The target was arabinose-5-phosphate isomerase from Candidatus Planktophila dulcis.

Target sequence: MSNNQTVESRALPLSNVPVIQLDASLKKALDKMTEHRLGIALIVGSDNKLVGVLTDGDLRRLLLGHQSPLPELLITPAINFGTRTPSVILASASVTEAATVMAQKEIWDLPVVDGSGKLIGLVHRHNLN

Starting minibinder: QELSAEEREILGFLIDVLRIVYEANGRDPELFERLRRNMQKQISGYSEEFREEFERQVRRLLQ

Backbone model:
Amino acid sequence: MSNNQTVESRALPLSNVPVIQLDASLKKALDKMTEHRLGIALIVGSDNKLVGVLTDGDLRRLLLGHQSPLPELLITPAINFGTRTPSVILASASVTEAATVMAQKEIWDLPVVDGSGKLIGLVHRHNLN
Amino acid sequence: QELSAEEREILGFLIDVLRIVYEANGRDPELFERLRRNMQKQISGYSEEFREEFERQVRRLLQ
Repeated sequence: MSNNQTVESRALPLSNVPVIQLDASLKKALDKMTEHRLGIALIVGSDNKLVGVLTDGDLRRLLLGHQSPLPELLITPAINFGTRTPSVILASASVTEAATVMAQKEIWDLPVVDGSGKLIGLVHRHNLN
Repeated sequence: QELSAEEREILGFLIDVLRIVYEANGRDPELFERLRRNMQKQISGYSEEFREEFERQVRRLLQ
């Protein structure tokens, strides 16, 4: 078995993952996550650089924690409930490296970026075998 | 009797969040019930029709 496959070769392309702009509402994030059947939305700026993520874990914490009025949640930017410091992996990294990071951090989804921080795709844990 | 457009949007939001979290966590029944209970608390001020429709859609998620 070759272990020299790059993350880019196994990543889901952006057309198949939930990608939203920085100012997109929580509702927009959920629509995208539903459309793509993924528990993560990737948040980018106008330069297509990754700014943050919103995960199903963030949604769980939102609902089990503070009790904000429901209509306000719908229109609030998704980034307000996510993280601006997501773990990432370089597109040029090996699949083995990505699997190690995901195991160490106990995460199922790992955004893929290039050297400038532009979003390239997403590695989902089951796509790594 | 009939839900308003705003009420339908809010209901859809709650069901989408519940489904996303449920599916992403291996359809864990204890987590599902915690979220359901919390959502029931949040909608206690909504109409009886809204709360009944919420429960109907929750049951559909479990099927």

All structures and binding effects described here were predicted by computer and are not experimental findings.

The first mutant was I10L+F13I+R19E+L35V. In the binder's first helix, I10 lay against target L70 and P71, F13 against target L26, L30, L73 and L74, and R19 grazed target T34. L35, in the second helix, met target L64. The combination was predicted to be severely damaging. No reliable binding mode emerged. Losing the broadly packed F13 ring was a plausible cause, though any of the mutations could have contributed.

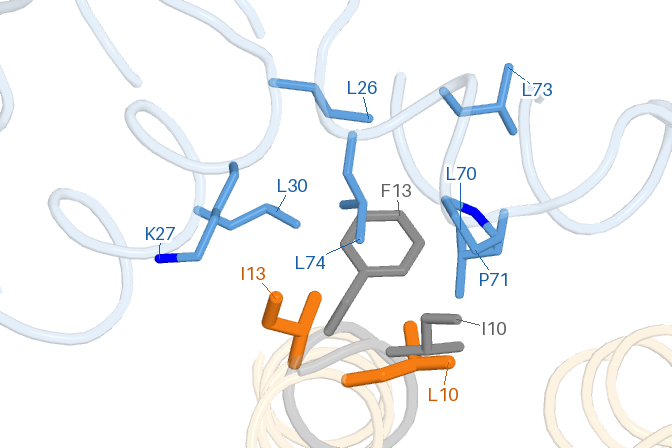
F13I and I10L near target L26, L30, L70 and L74, with old side chains in gray, new ones in orange and target residues in blue. Dashes in these pictures mark polar contacts in a single prediction; the text follows the consensus of the predictions, so the two can differ.

D16L+N38Y replaced a first-helix aspartate close to the like charge of target D31, and a second-helix asparagine that hydrogen-bonded to the backbone of target L63 and touched L64. The prediction was again of severe damage, and the binder could not be placed with confidence. Removing a repulsion should help in principle, so the bulky tyrosine was the more natural suspect.

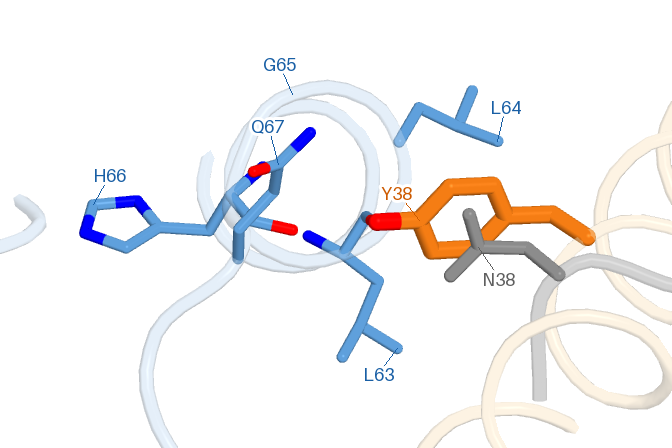
N38Y beside target L63, L64 and Q67.

In V17A+L31M, the first-helix valine had rested on target L30 and L63, and the second-helix leucine on target R60. This pair was predicted to be advantageous and became the parent sequence. A17 only brushed those leucines, while M31 stayed on R60. Binder F13 gained target K27, and V21 moved from target D56 to L59 and R60, although binder N25 lost its hydrogen bond to D56. The smaller residue may have let the helix settle differently, but neither mutation was tested alone.

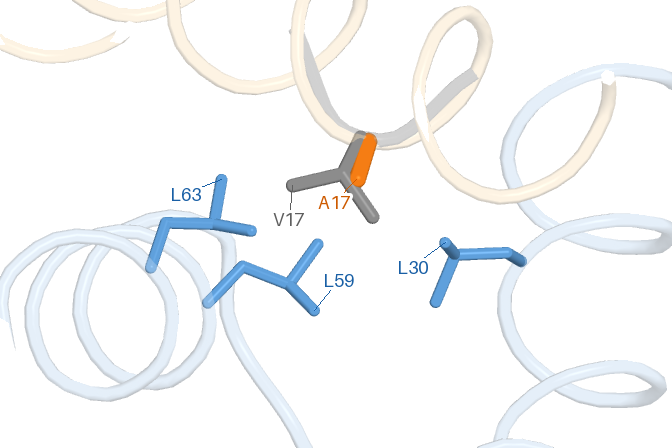
V17A facing target L30, L59 and L63.

Next came L18M+I20R in the first helix. L18 had no lasting target contact, while I20 sat against target L30, M33 and L59. The mutant was predicted to be tolerated, with no real gain, and was not kept. M18 grazed target L63. R20 retained M33 and L59, formed a salt bridge with target D56, and hydrogen-bonded to T34 and the L38 backbone. These polar contacts may only have repaid the cost of partly burying a charge.

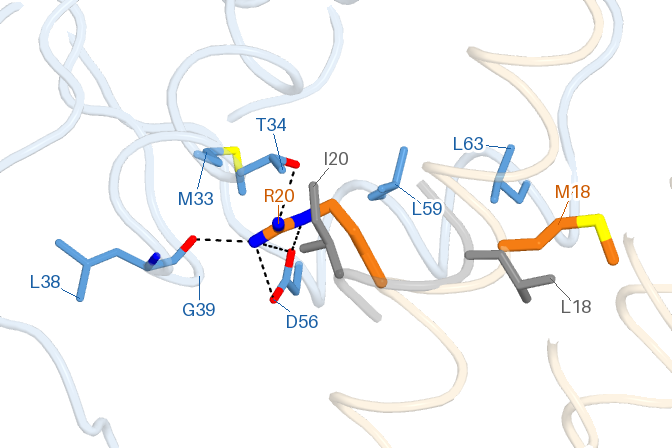
I20R and L18M with target M33, T34, L38, D56 and L63.

L14F+L35W enlarged two binder leucines, L14 on target L70 and L35 on target L63 and L64. Severe damage was predicted. F14 added target L63, whereas W35 traded L63 for R60, and binder M31 lost its hold on R60. The rings may have crowded a surface that the leucines already fitted.

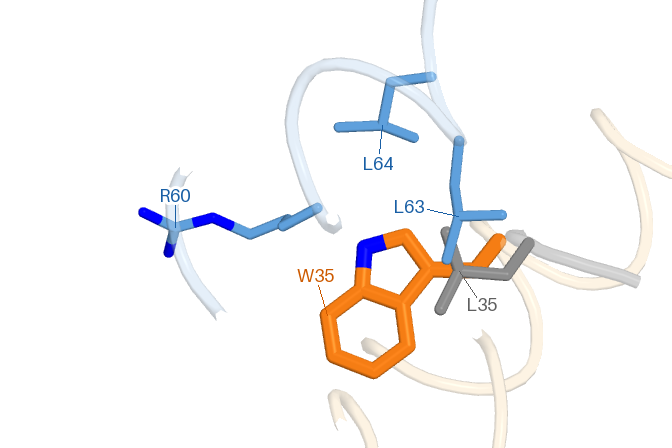
L35W beside target R60, L63 and L64.

L14F+I20V paired the same replacement of the leucine on target L70 with a shortening of the isoleucine on target L30, M33 and L59. It was predicted to be damaging. F14 again reached L63, V20 kept the isoleucine's partners, and binder D16 and A17 gained target L30. The contacts did not explain the decline, though L14F had now appeared in two unfavorable mutants.

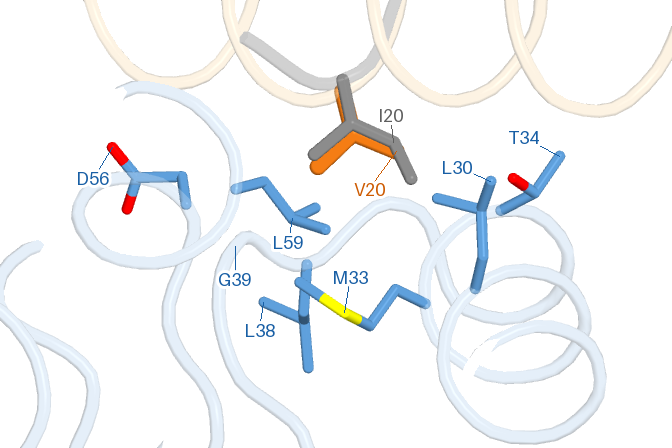
I20V among target L30, M33 and L59.

With V21N+L35W, the binder gave up a valine lying on target L59 and R60 and the leucine on target L63 and L64. The change was predicted to be highly damaging and left no trustworthy model of the complex. Tryptophan at 35 was again a suspect, and asparagine, a poor helix former, may also have suited the nonpolar contact badly.

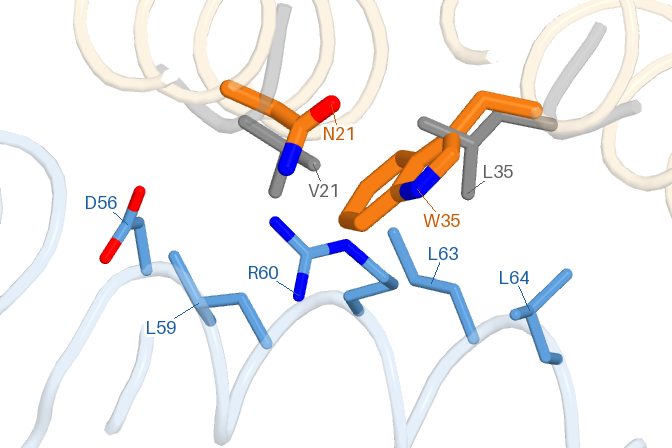
L35W and V21N near target L59, R60, L63 and L64.

F13Y+A17L altered the ring that lay across target L26, K27, L30, L73 and L74, along with the alanine that skimmed target L30 and L63. It was predicted to be tolerated, leaving the parent sequence unchanged. Y13 hydrogen-bonded to target D31 but left L26 and L73, and L17 packed against L30, L59 and L63. Binder E9 lost target K27 and L74, and I10 lost L70, so gains and losses may have cancelled.

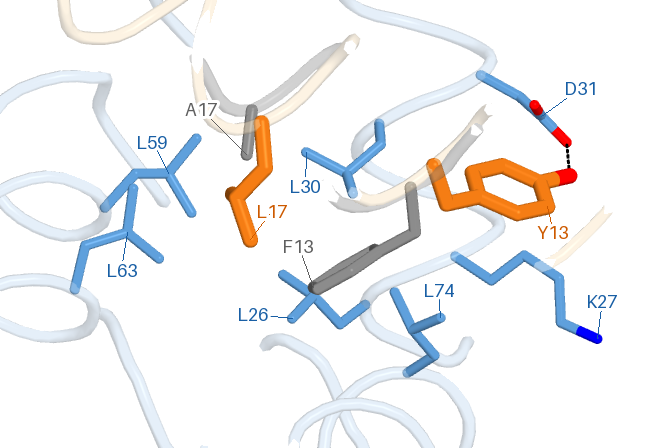
F13Y and A17L with target K27, L30, D31, L59 and L63.

E9W+I10F put aromatics early in the first helix, where E9 had touched target K27 and L74, and I10 target L70 and P71. The predicted effect was strongly damaging. W9 kept the same partners, F10 swapped P71 for L74, and binder L14 came away from L70. The extra bulk possibly disturbed neighboring packing, and a negative charge near target K27 was also gone.

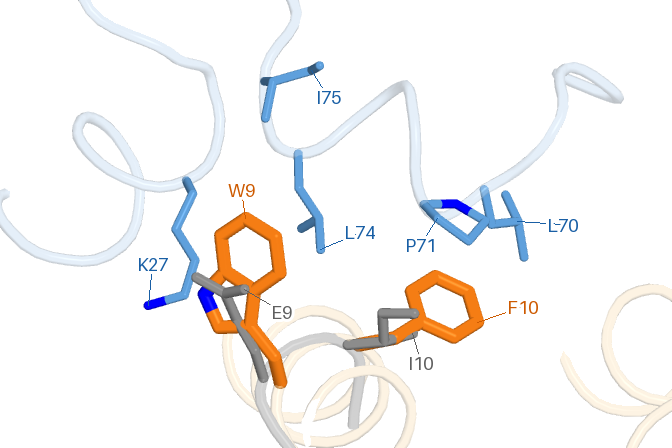
I10F and E9W against target K27, L70, P71 and L74.

In A17I+Q42N, the alanine had lightly touched target L30 and L63, and the second-helix glutamine had hydrogen-bonded to target Q67. This mutant was predicted to be damaging. I17 packed against both leucines, but the shorter N42 lost the hydrogen bond and binder F13 lost target K27. Either the missing bond or the return of a beta-branched residue at 17 could have been responsible.

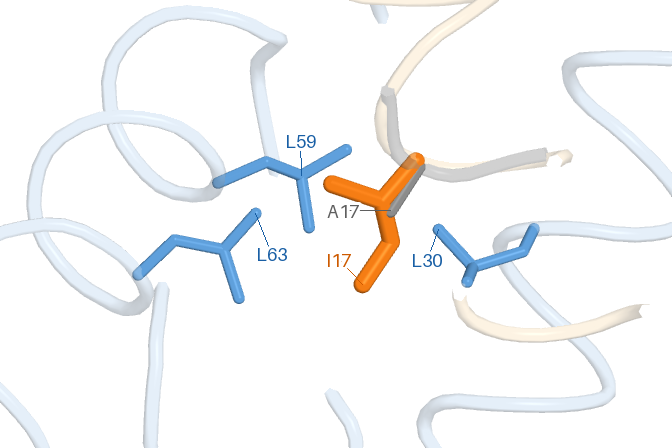
A17I facing target L30, L59 and L63.

I20M+V21Q+A24W+L35I changed the binder residues resting on target L30, M33 and L59 (I20), L59 and R60 (V21), D56 (A24), and L63 and L64 (L35). The set was predicted to be tolerated, without benefit, and was dropped. M20 added D56, Q21 hydrogen-bonded to R60, W24 reached target M33, T34 and R37, and I35 kept both leucines. The end of the first helix apparently had room for larger residues.

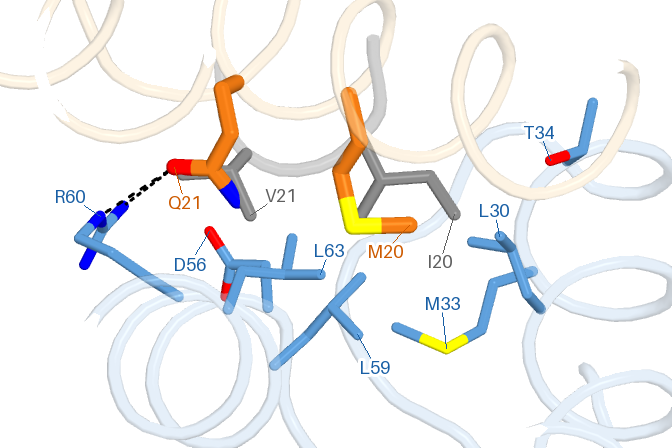
I20M and V21Q near target L30, M33, D56, L59 and R60.

D16R+N38A reversed the charge beside target D31 and removed the amide that bonded to the target L63 backbone. The prediction was that it would be tolerated, about level with the parent sequence, which stayed. R16 formed a salt bridge with D31, and A38 still touched target L64. Either the new bridge offset the lost hydrogen bond or neither mattered much.

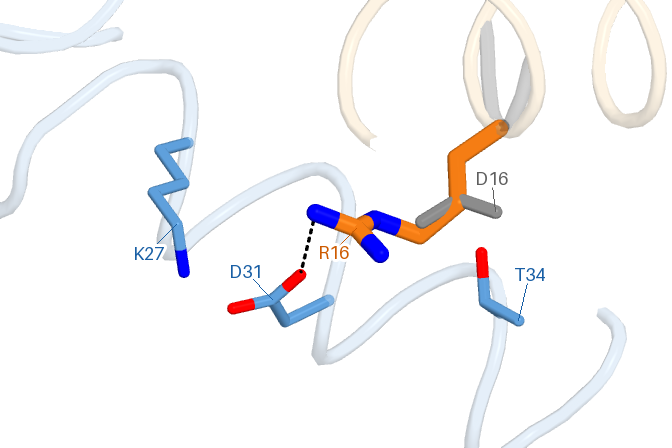
D16R near target K27, D31 and T34.

F13L+L14F+D16T+L35Q involved the ring spanning target L26, K27, L30, L73 and L74, the leucine on target L70, the aspartate near target D31, and the leucine on target L63 and L64. It was predicted to be very damaging, and no dependable docked arrangement was found. A smaller residue at 13 and a polar one at 35 could both have weakened hydrophobic packing, and L14F was already suspect.

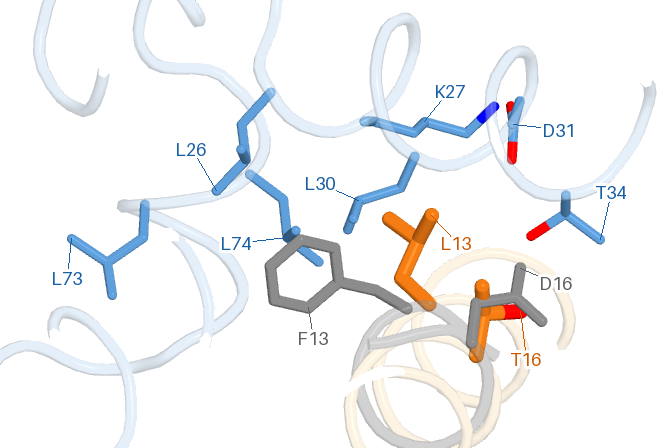
F13L and D16T with target L26, L30, D31 and L74.

L14Y+M39V replaced the leucine on target L70 and a second-helix methionine on target L63. Predicted to be tolerated but no better, it was not adopted. Y14 moved to target L63 and P69, V39 kept L63, and binder N25 regained its bond to target D56. A ring could therefore fit at 14, perhaps because the smaller V39 made room.

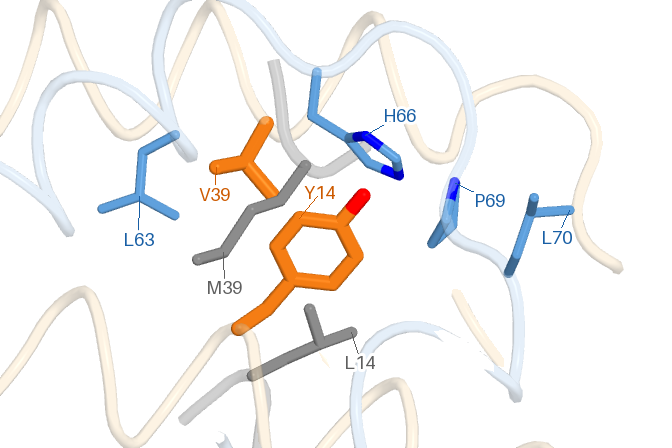
L14Y and M39V beside target L63, P69 and L70.

R34E+N38A lay in the second helix, where R34 had grazed target L64 and N38 had bonded to the target L63 backbone. The pair was predicted to be advantageous and became the new parent sequence. E34 formed a salt bridge with target R60, both new residues packed against L64, and binder N25 bonded to target D56. Since N38A had brought no gain alongside D16R, placing an acid near R60 was the likelier cause, though it was never isolated.

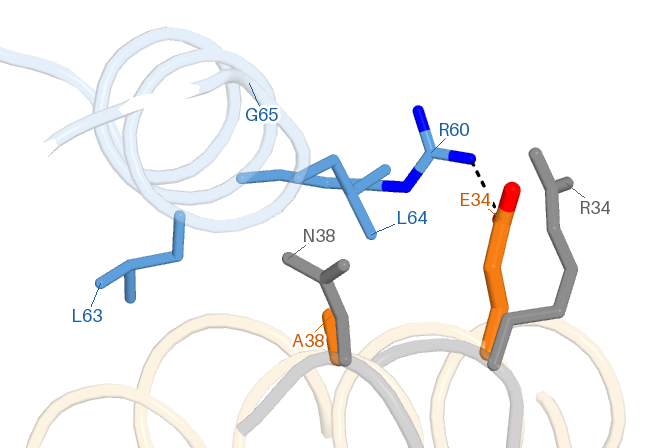
N38A and R34E with target R60, L63 and L64.

I20E+L35Q made two nonpolar binder residues polar, I20 on target L30, M33, D56 and L59, and L35 on target L63 and L64. It was predicted to be severely damaging, with the binder's placement left uncertain. Unlike the earlier arginine, E20 would be expected to repel D56, and Q35 probably matched the leucines poorly.

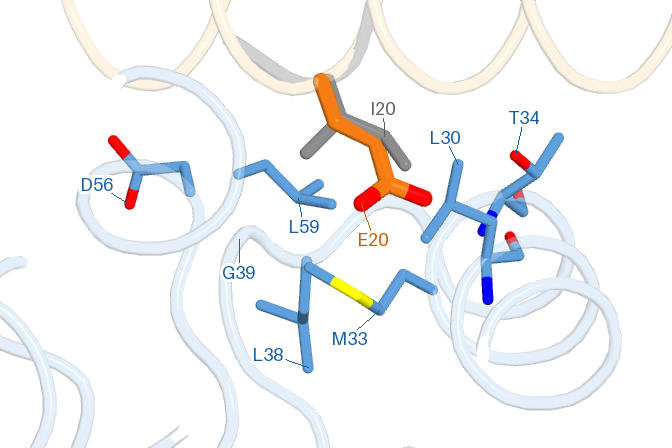
I20E, overlaid on the parent's pose, near target L30, M33, D56 and L59.

I10V+V21I shortened the binder residue on target L70 and P71 and lengthened the one on target R60. These swaps were predicted to be tolerated, with little net effect, and were not retained. V10 kept its partners and I21 added target D56 and L59, while binder L35 lost target L63. Both sites seemed to accept small changes between branched side chains.

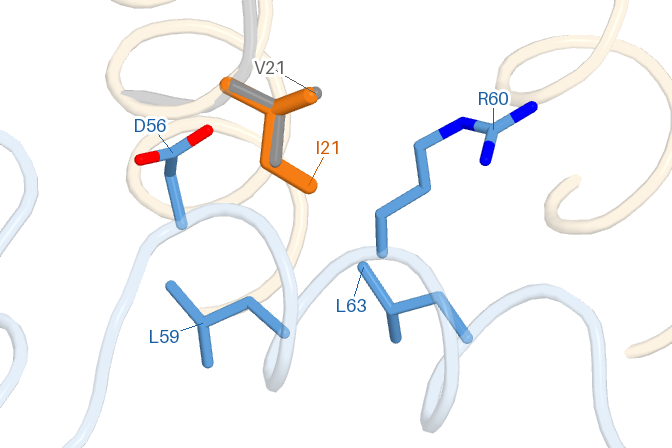
V21I beside target D56, L59 and R60.

L14W+A17Y introduced large rings in place of the leucine on target L70 and the alanine just reaching target L30 and L63. The mutant was predicted to be highly damaging. W14 touched L70 and L73, while Y17 packed against L30, L59 and L63 and hydrogen-bonded to the backbone of target L59 and R60. Binder E9, F13 and I20 each lost a target leucine, suggesting that the rings pushed the helix out of position.

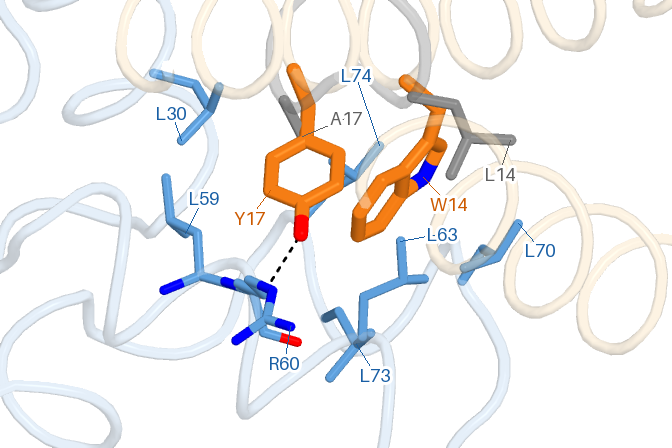
A17Y and L14W among target L30, L59, L63, L70 and L73.

In V21I+A24Q+E30R+M31I, binder V21 and M31 had both rested on target R60, A24 had touched target D56, and E30 had no stable contact. The combination was predicted to be advantageous and was carried forward. I21 added target L59, I31 stayed on R60, and R30 remained free of the target. Q24 hydrogen-bonded to the backbone of target R37 and G39 and packed against L38, G39 and D56, although binder I20 left L30 and M33. Q24's grip on this loop was the most plausible explanation, but it was not tested separately.

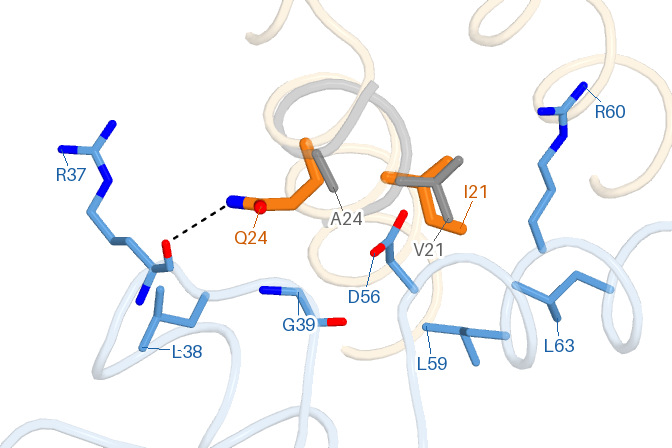
A24Q and V21I with target R37, L38, G39, D56, L59 and R60.

That mutant was the best overall. It carried V17A+V21I+A24Q+E30R+L31I+R34E+N38A relative to the start, and was predicted to be far better, with a confidently modelled interface.

Final sequence: QELSAEEREILGFLIDALRIIYEQNGRDPRIFEELRRAMQKQISGYSEEFREEFERQVRRLLQ

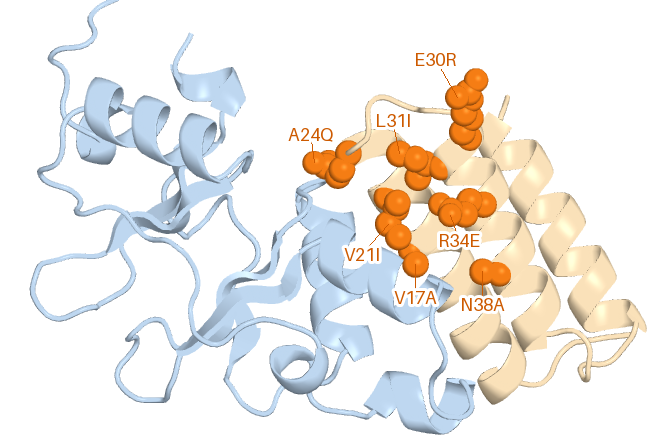
The final complex, with the target in pale blue, the binder in pale orange and the mutated side chains as orange spheres.

For this target, the predictions favor a hydrophobic center with polar contacts around it. The binder's center needs an aromatic at 13 over target L30 and L74, aliphatic residues at 10 and 14 on L70, and leucine or isoleucine at 35 on L63 and L64. Alanine at 17 and 38 and isoleucine at 20, 21 and 31 completed the best design. Around the edge, the predictions favor glutamine at 24 for the target's R37 to G39 backbone, glutamate at 34 for R60, and retaining N25 for D56 and Q42 for Q67.

With the caveat that mutations always came in groups, they argue against losing the ring at 13, an acid at 20, and valine, glutamine or tryptophan at 35. Rings at 10, 17 and 38 also appeared only in damaging mutants, and one at 14 was tolerated only as L14Y with M39V. Extra contacts from bulkier residues often brought no predicted benefit.